Our starting design is a nanobody of 123 residues, modelled against a helical surface of a green plant enzyme, 3-methyl-2-oxobutanoate hydroxymethyltransferase. Every structure and binding effect we discuss is computed, and none is measured.

Target sequence: MRRSLSLLARQVAWRRLLSNVPESTVYGGPRPQESSAARRVTVTTLRGKHRRGEPITVVTAYDYPSAVHVDSAGIDVCLVGDSAAMVVHGHDTTLPITLELMLEHCRAVARGARRPLLIGDLPFGCYESSAAQAVDSAVRVLKEGGMDAIKLEGGAPSRIAAAKAIVEAGIAVMGHVGLTPQAISVLGGFRPQGKTVDSAVKVVETALALQEAGCFSVVLECVPAPVAAAATSALKIPTIGIGAGPFCSGQVVR

Starting nanobody: QVQLQESGGGLVQPGGSLRLSCAASGDLSNMYSVGWYRQAPGHQRELVAVKFIGGVTLYTESVKGRFTISRDNARKMVYLQMNSLKPEDTAVYYCNAKQIRFRGGLFRMNRYWGQGTQVTVSS

Modelled complex:
Amino acid sequence: MRRSLSLLARQVAWRRLLSNVPESTVYGGPRPQESSAARRVTVTTLRGKHRRGEPITVVTAYDYPSAVHVDSAGIDVCLVGDSAAMVVHGHDTTLPITLELMLEHCRAVARGARRPLLIGDLPFGCYESSAAQAVDSAVRVLKEGGMDAIKLEGGAPSRIAAAKAIVEAGIAVMGHVGLTPQAISVLGGFRPQGKTVDSAVKVVETALALQEAGCFSVVLECVPAPVAAAATSALKIPTIGIGAGPFCSGQVVR
Amino acid sequence: QVQLQESGGGLVQPGGSLRLSCAASGDLSNMYSVGWYRQAPGHQRELVAVKFIGGVTLYTESVKGRFTISRDNARKMVYLQMNSLKPEDTAVYYCNAKQIRFRGGLFRMNRYWGQGTQVTVSS
């Protein structure tokens, strides 16, 4: 995982050294070095990168020091994942983490990262009972967690409806299909999706439904590379791969 | 609402070819997928081929390389070209189209099915 961050750090440094050499100005002074030369990444920034065929980089972070490093490396998106339940807090699944604990992680990351788009994951238990619950939780992630957007896992009709309700409330949503750790109870384990033709069709259909709900991007986790290619080709929004081969519009790097 | 009508089924010898057609009563350009399914006696309906709005196609393994799905939106048609037919391909073939809709915030996936056309591959 560190190899990807090293490459991006060198690329960011090169861009800062080469960017914004001002042409002469009408007033004869140097144009101010843009204080926003490392402008904050927005959904519009990502759409532009996608349109130009430029890969989108995503790194997870759970605390202030990691967020500082993600920021310095010039990563496009910093994701506060519910995987903190497992990799920070030592649980066997993602199910136990609360919205309150996720908000603490979000606040710590928000203090450390200034440039990347900040995405907070909705943990299990805070969006399943109704669209209204989902909107309320997403609002808290932005207002209390300092995030720019949320990530929502799953593609059942209720999840797609929840994603749409959050988007209509004015909150950017990243969808997530394929391996869905929050579904461990109904799946009987951590189960990759898309291995059969029928399940591959379902992955692509679900990604299209999330796009129509208004998601700005969709994570494809642990799906076969041809399935990721199909989804990426069918969608207008960027796909972000986690163990999905080389064809996604971006990657979660570790 | 869209109605789908299949045609082109029939009896064919092993190794032969057949082209199925599916006529739609309405515009297909807003369908996020069109496809073909089949059902042999005593078996569950299975996917044969699907074509997504982005142009990507997926095939079940047993027909890959032998079958080709296509569509003509101007003529409101979906096709399945079936080459190198085998007795195992004997089934009723169904045309399918799927559309995503939101009404009052409710997600719906409208699924449209044809009545089916029989394909029999007899040695």

We number residues sequentially along each chain, without an antibody numbering scheme. The nanobody's CDR2 loop lies across the target's Ala200 to Leu208 and reaches Ala230 and Ser233, while Tyr32 of CDR1 rests on the target's Glu205 and Leu208. From CDR3, Lys98 forms a salt bridge with Glu205, and Ile100, Phe102 and Phe107 cover a target patch that includes Ile160, Ala209 and Glu212.

## Round 1: positions 53 and 54

We begin with isoleucine 53 to methionine and glycine 54 to phenylalanine. The binder's Ile53 grazes the target's Leu208 and Ala234, and its Gly54 grazes Ser233 and Ala234. The pair is predicted to destabilize the complex greatly, so we keep the starting design. No reliable pose emerges. Crowding is plausible, but this round cannot separate the two substitutions.

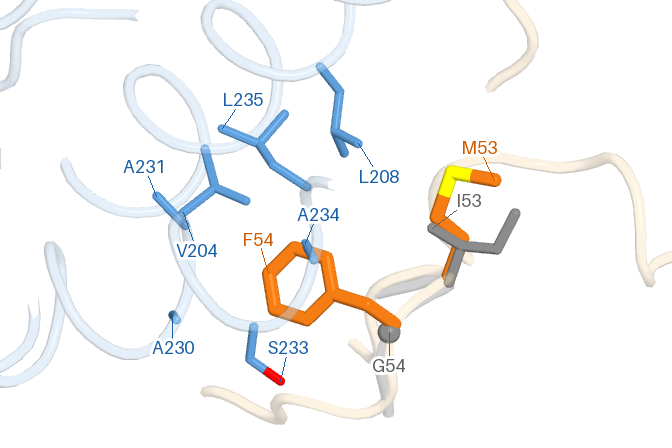
Isoleucine 53 to methionine and glycine 54 to phenylalanine are overlaid on the earlier pose, with old side chains gray, new ones orange, and target residues, including Leu208, Ser233 and Ala234, blue. These views use one predicted model apiece and draw its polar contacts as dashes; the text follows the consensus of the predictions, so the two can differ.

## Round 2: position 102

Next comes phenylalanine 102 to tyrosine, where the original ring packs against the target's Ile160, Lys164, Glu212 and Ala213. The complex is predicted to be about as stable as before, and Phe102 stays. Tyrosine only brushes Lys164 and Glu212. Elsewhere the binder's Leu58 loses its packing while Tyr32 gains a hydrogen bond to the target's Glu205, so losses and gains may cancel.

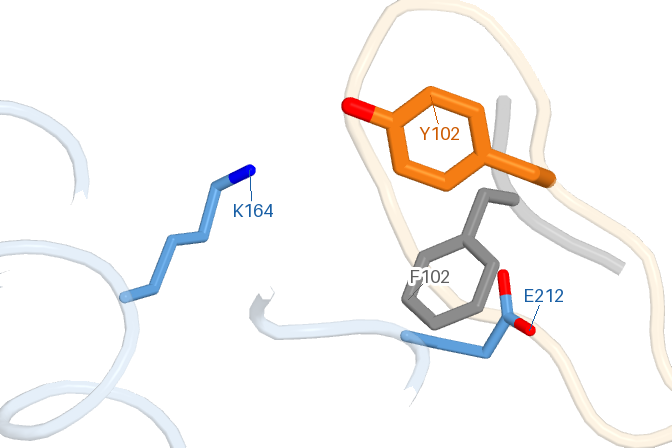
Phenylalanine 102 to tyrosine appears beside the target's Lys164 and Glu212, with the old binder overlaid on the new pose.

## Round 3: position 54

Now we try glycine 54 to isoleucine, at the light contact with the target's Ser233 and Ala234. This is predicted to destabilize the complex, and we discard it. The binder's placement becomes uncertain. Glycine has no side chain and permits unusual backbone angles, so a branched replacement may crowd the target or strain the loop.

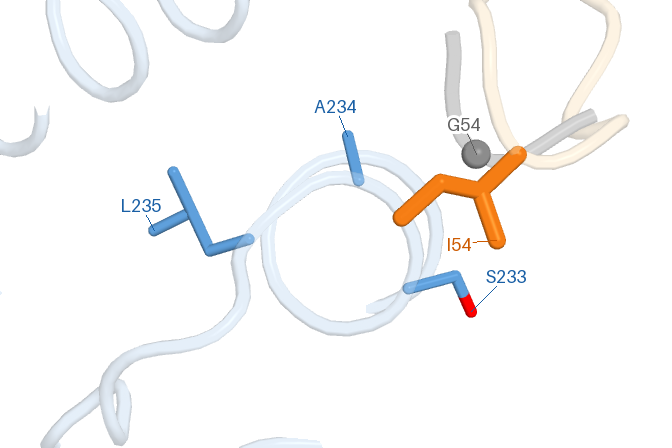
Glycine 54 to isoleucine is shown near the target's Ser233, Ala234 and Leu235.

## Round 4: positions 52 and 59

Here phenylalanine 52 to tryptophan comes with tyrosine 59 to phenylalanine. Phe52 sits on the target's Val201, Val204, Glu205 and Leu208, whereas Tyr59 hardly reaches Val197. Together they are predicted to destabilize the complex severely, and neither is kept. We get no dependable pose. Tryptophan may be too large for its site, although its effect is not isolated.

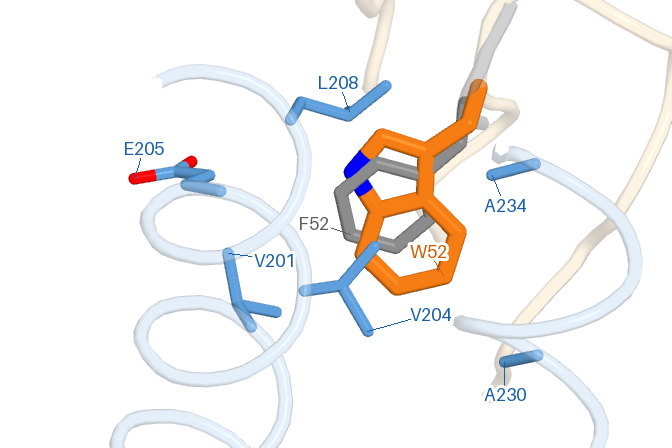
Phenylalanine 52 to tryptophan is drawn among the target's Val201, Val204, Glu205 and Leu208.

## Round 5: position 54

We take glycine 54 to phenylalanine alone, again beside the target's Ser233 and Ala234. It is predicted to destabilize the complex sharply, and glycine remains. With no trustworthy pose, we can only infer that bulk fits poorly here, as with isoleucine. This substitution could account for round 1 by itself, leaving the methionine's effect unknown.

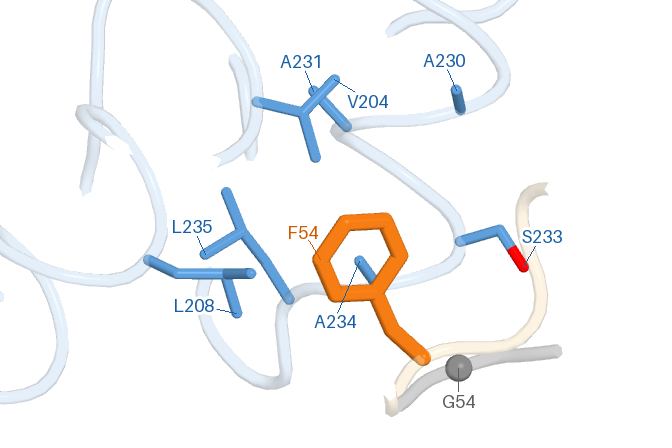
Glycine 54 to phenylalanine is overlaid on the earlier pose near the target's Leu208, Ser233 and Ala234.

## Round 6: positions 55 and 58

This round combines glycine 55 to aspartate with leucine 58 to isoleucine. Gly55 has no consistent contact with the target, and Leu58 rests on its Ala200 and Val201. The combination is predicted to stabilize the complex and becomes the best design so far.

Asp55 makes no lasting contact either, Ile58 keeps the same partners, and the binder's Val56 now also packs against the target's Ala234. Perhaps the loop settles more snugly, but we cannot credit either substitution alone.

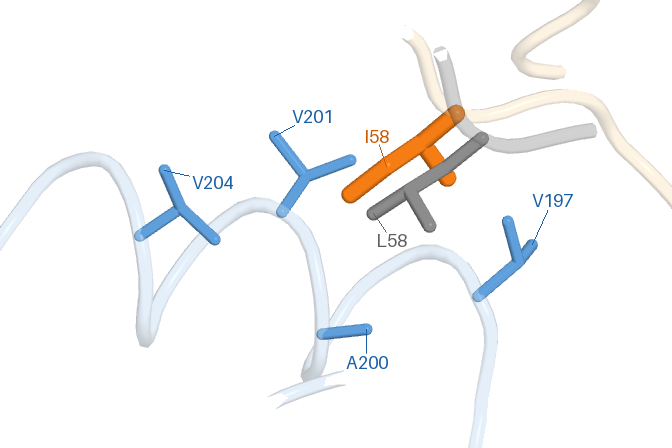
Leucine 58 to isoleucine is shown with the target's Val197, Ala200, Val201 and Val204.

## Round 7: position 107

On that new background we test phenylalanine 107 to tryptophan. Phe107 lies against the target's Pro157, Ile160 and Ala209. The larger ring is predicted to destabilize the complex greatly and is dropped. The model cannot place this variant with confidence; the nonpolar patch may have room for only the smaller ring.

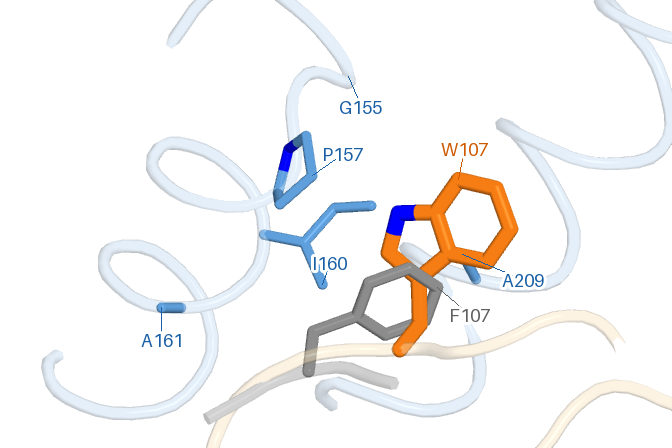
Phenylalanine 107 to tryptophan appears beside the target's Pro157, Ile160 and Ala209.

## Round 8: position 52

What about phenylalanine 52 to glutamine? The ring here covers the target's Val201, Val204, Glu205 and Leu208. Replacing it is predicted to destabilize the complex severely, so we keep it. No convincing pose results. A polar amide probably covers this largely hydrophobic site poorly, and with round 4 in mind, both size and chemistry may matter.

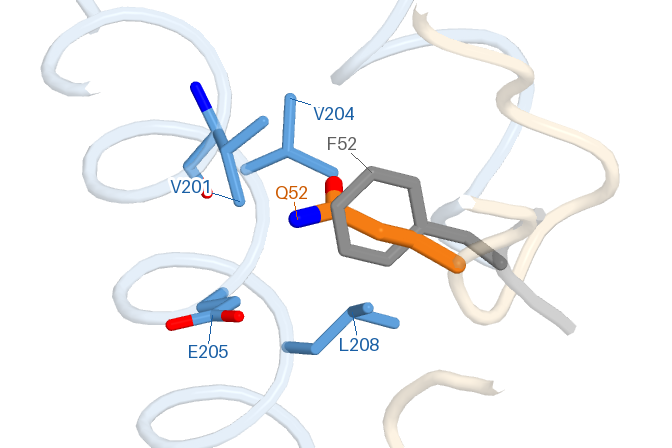
Phenylalanine 52 to glutamine is overlaid on the earlier pose with the target's Val201, Val204, Glu205 and Leu208.

## Round 9: position 50

Close by, we try valine 50 to glutamine, where valine touches the target's Val201. The substitution is predicted to destabilize the complex and is set aside. Glutamine still packs against Val201, so the contacts alone offer no explanation. Partly burying a polar group against a hydrocarbon side chain may be the cost.

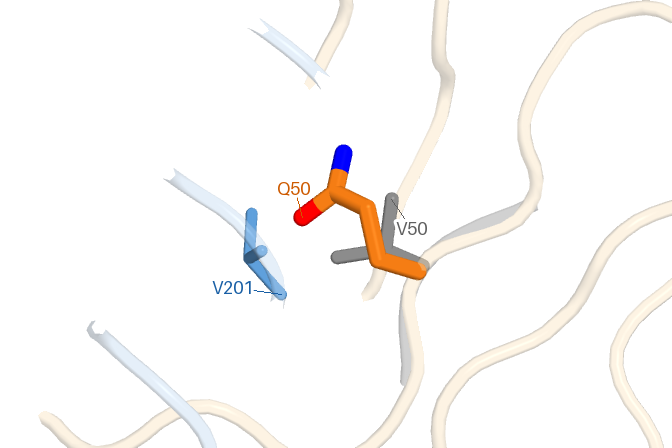
Valine 50 to glutamine is shown next to the target's Val201.

## Round 10: position 102

We turn to phenylalanine 102 to glutamine, removing the ring that meets the target's Ile160, Lys164, Glu212 and Ala213. This is predicted to destabilize the complex heavily, and the round 6 design stands. The pose is too uncertain to interpret. Since tyrosine is tolerated, the missing ring seems a likelier cause than polarity alone.

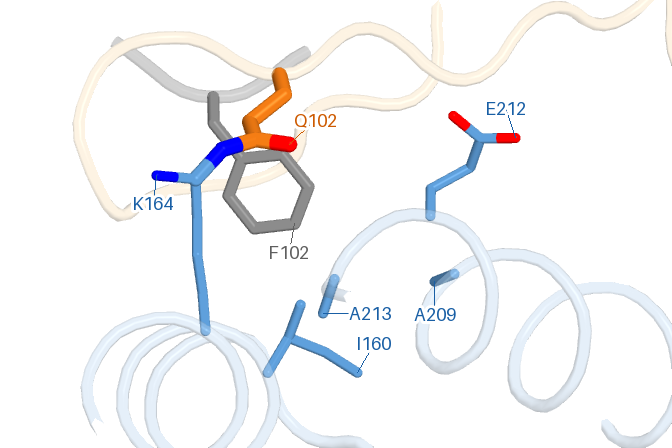
Phenylalanine 102 to glutamine is drawn among the target's Ile160, Lys164, Glu212 and Ala213.

## Round 11: position 53

Now consider isoleucine 53 to threonine. In the best design so far, Ile53 packs against the target's Leu208. Threonine is predicted to stabilize the complex, and we carry it forward.

Thr53 makes a hydrogen bond to the backbone of the target's Ala234. Its hydroxyl offers what isoleucine cannot, while keeping a branched shape, which may explain the gain. Meanwhile the binder's Tyr32 shifts its hydrogen bond and packing from the target's Glu212 to Glu205, and Val50 loses touch with the target's Val201.

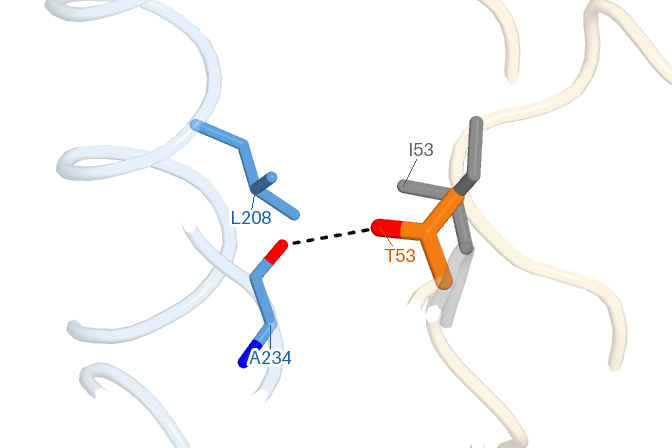
Isoleucine 53 to threonine appears with the target's Leu208 and Ala234.

## Round 12: position 102

Our next substitution is phenylalanine 102 to methionine, at the same target patch of Ile160, Lys164, Glu212 and Ala213. It is predicted to destabilize the complex greatly, so Phe102 stays.

Methionine keeps Lys164 and Ala213 but misses Ile160 and Glu212. The binder's Tyr32 also loses its hydrogen bond to Glu205, and its Arg111 approaches the target's similarly charged Lys202. Taken with tyrosine and glutamine, this suggests that a flat aromatic ring matters more here than hydrophobicity.

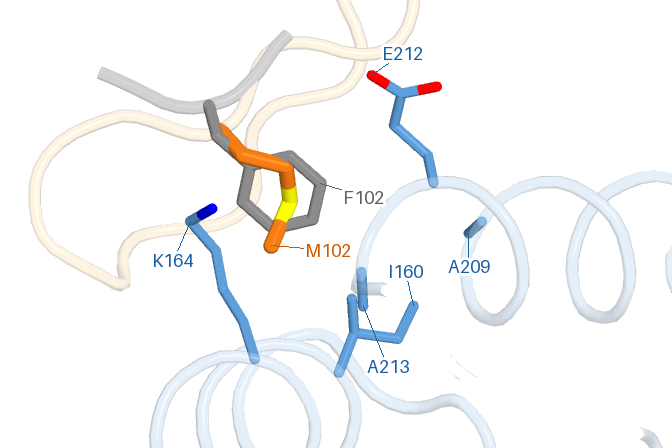
Phenylalanine 102 to methionine is shown against the target's Ile160, Lys164, Glu212 and Ala213.

## Round 13: positions 56 and 98

We pair valine 56 to tryptophan with lysine 98 to phenylalanine. Val56 lies on the target's Ala230, Ser233 and Ala234, and Lys98 makes the salt bridge to Glu205. These substitutions are predicted to destabilize the complex sharply, and both are discarded. No credible pose emerges. Added bulk, the missing positive charge, or both could be responsible.

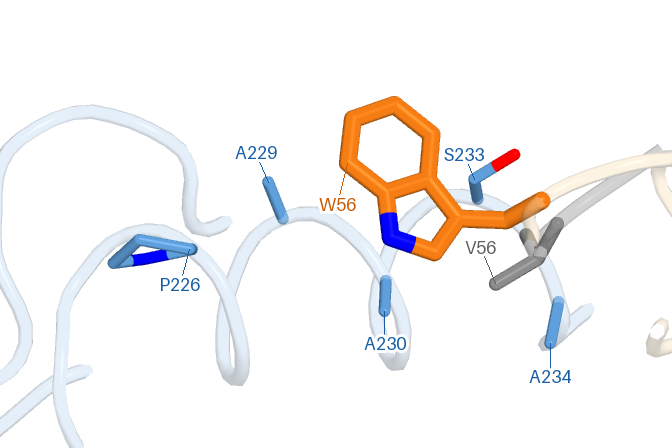
Valine 56 to tryptophan is drawn near the target's Ala230, Ser233 and Ala234.

## Round 14: position 32

In CDR1 we try tyrosine 32 to isoleucine. Tyr32 packs against the target's Glu205 and Leu208 and hydrogen bonds to Glu205. The substitution is predicted to stabilize the complex greatly, and we keep it.

Ile32 retains the packing without the hydrogen bond. The binder's Lys98 now packs against Glu205 as well as pairing with its charge, though Arg111 is again near the target's Lys202. The smaller side chain may suit Leu208 and give the lysine room, but these contacts hardly explain so large a gain.

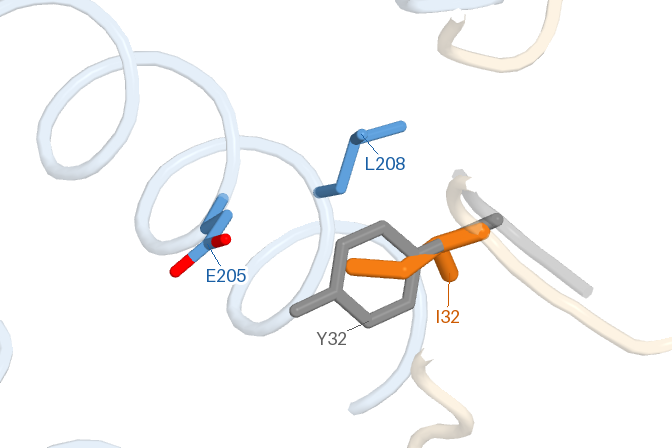
Tyrosine 32 to isoleucine appears beside the target's Glu205 and Leu208.

## What the target wants

The best design overall comes from round 14 and carries Ile32, Thr53, Asp55 and Ile58. It has a confidently modelled interface and is predicted to form a far more stable complex than the starting design.

Final nanobody: QVQLQESGGGLVQPGGSLRLSCAASGDLSNMISVGWYRQAPGHQRELVAVKFTGDVTIYTESVKGRFTISRDNARKMVYLQMNSLKPEDTAVYYCNAKQIRFRGGLFRMNRYWGQGTQVTVSS

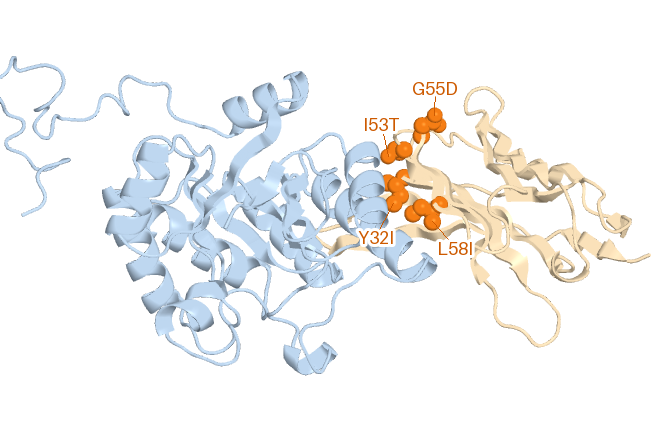
The whole final complex is shown with the target pale blue, the binder pale orange, and side chains that differ from the start as orange spheres.

The predictions favor three aromatic anchors on the binder: Phe52 over the target's Val201, Val204 and Leu208, Phe107 against Pro157 and Ile160, and phenylalanine or tyrosine at 102 beside Lys164 and Glu212. Around them, they favor compact nonpolar side chains, particularly isoleucine at 32 and valine at 50. Val56, Ile58 and Ile100 complete the packing, though none is tested alone.

For polar contacts, the favored design uses Thr53 to reach the backbone of the target's Ala234 and keeps Lys98 paired with Glu205. The predictions argue against bulk at binder position 54, tryptophan at 107, glutamine at 50 or 52, and losing the ring at 102.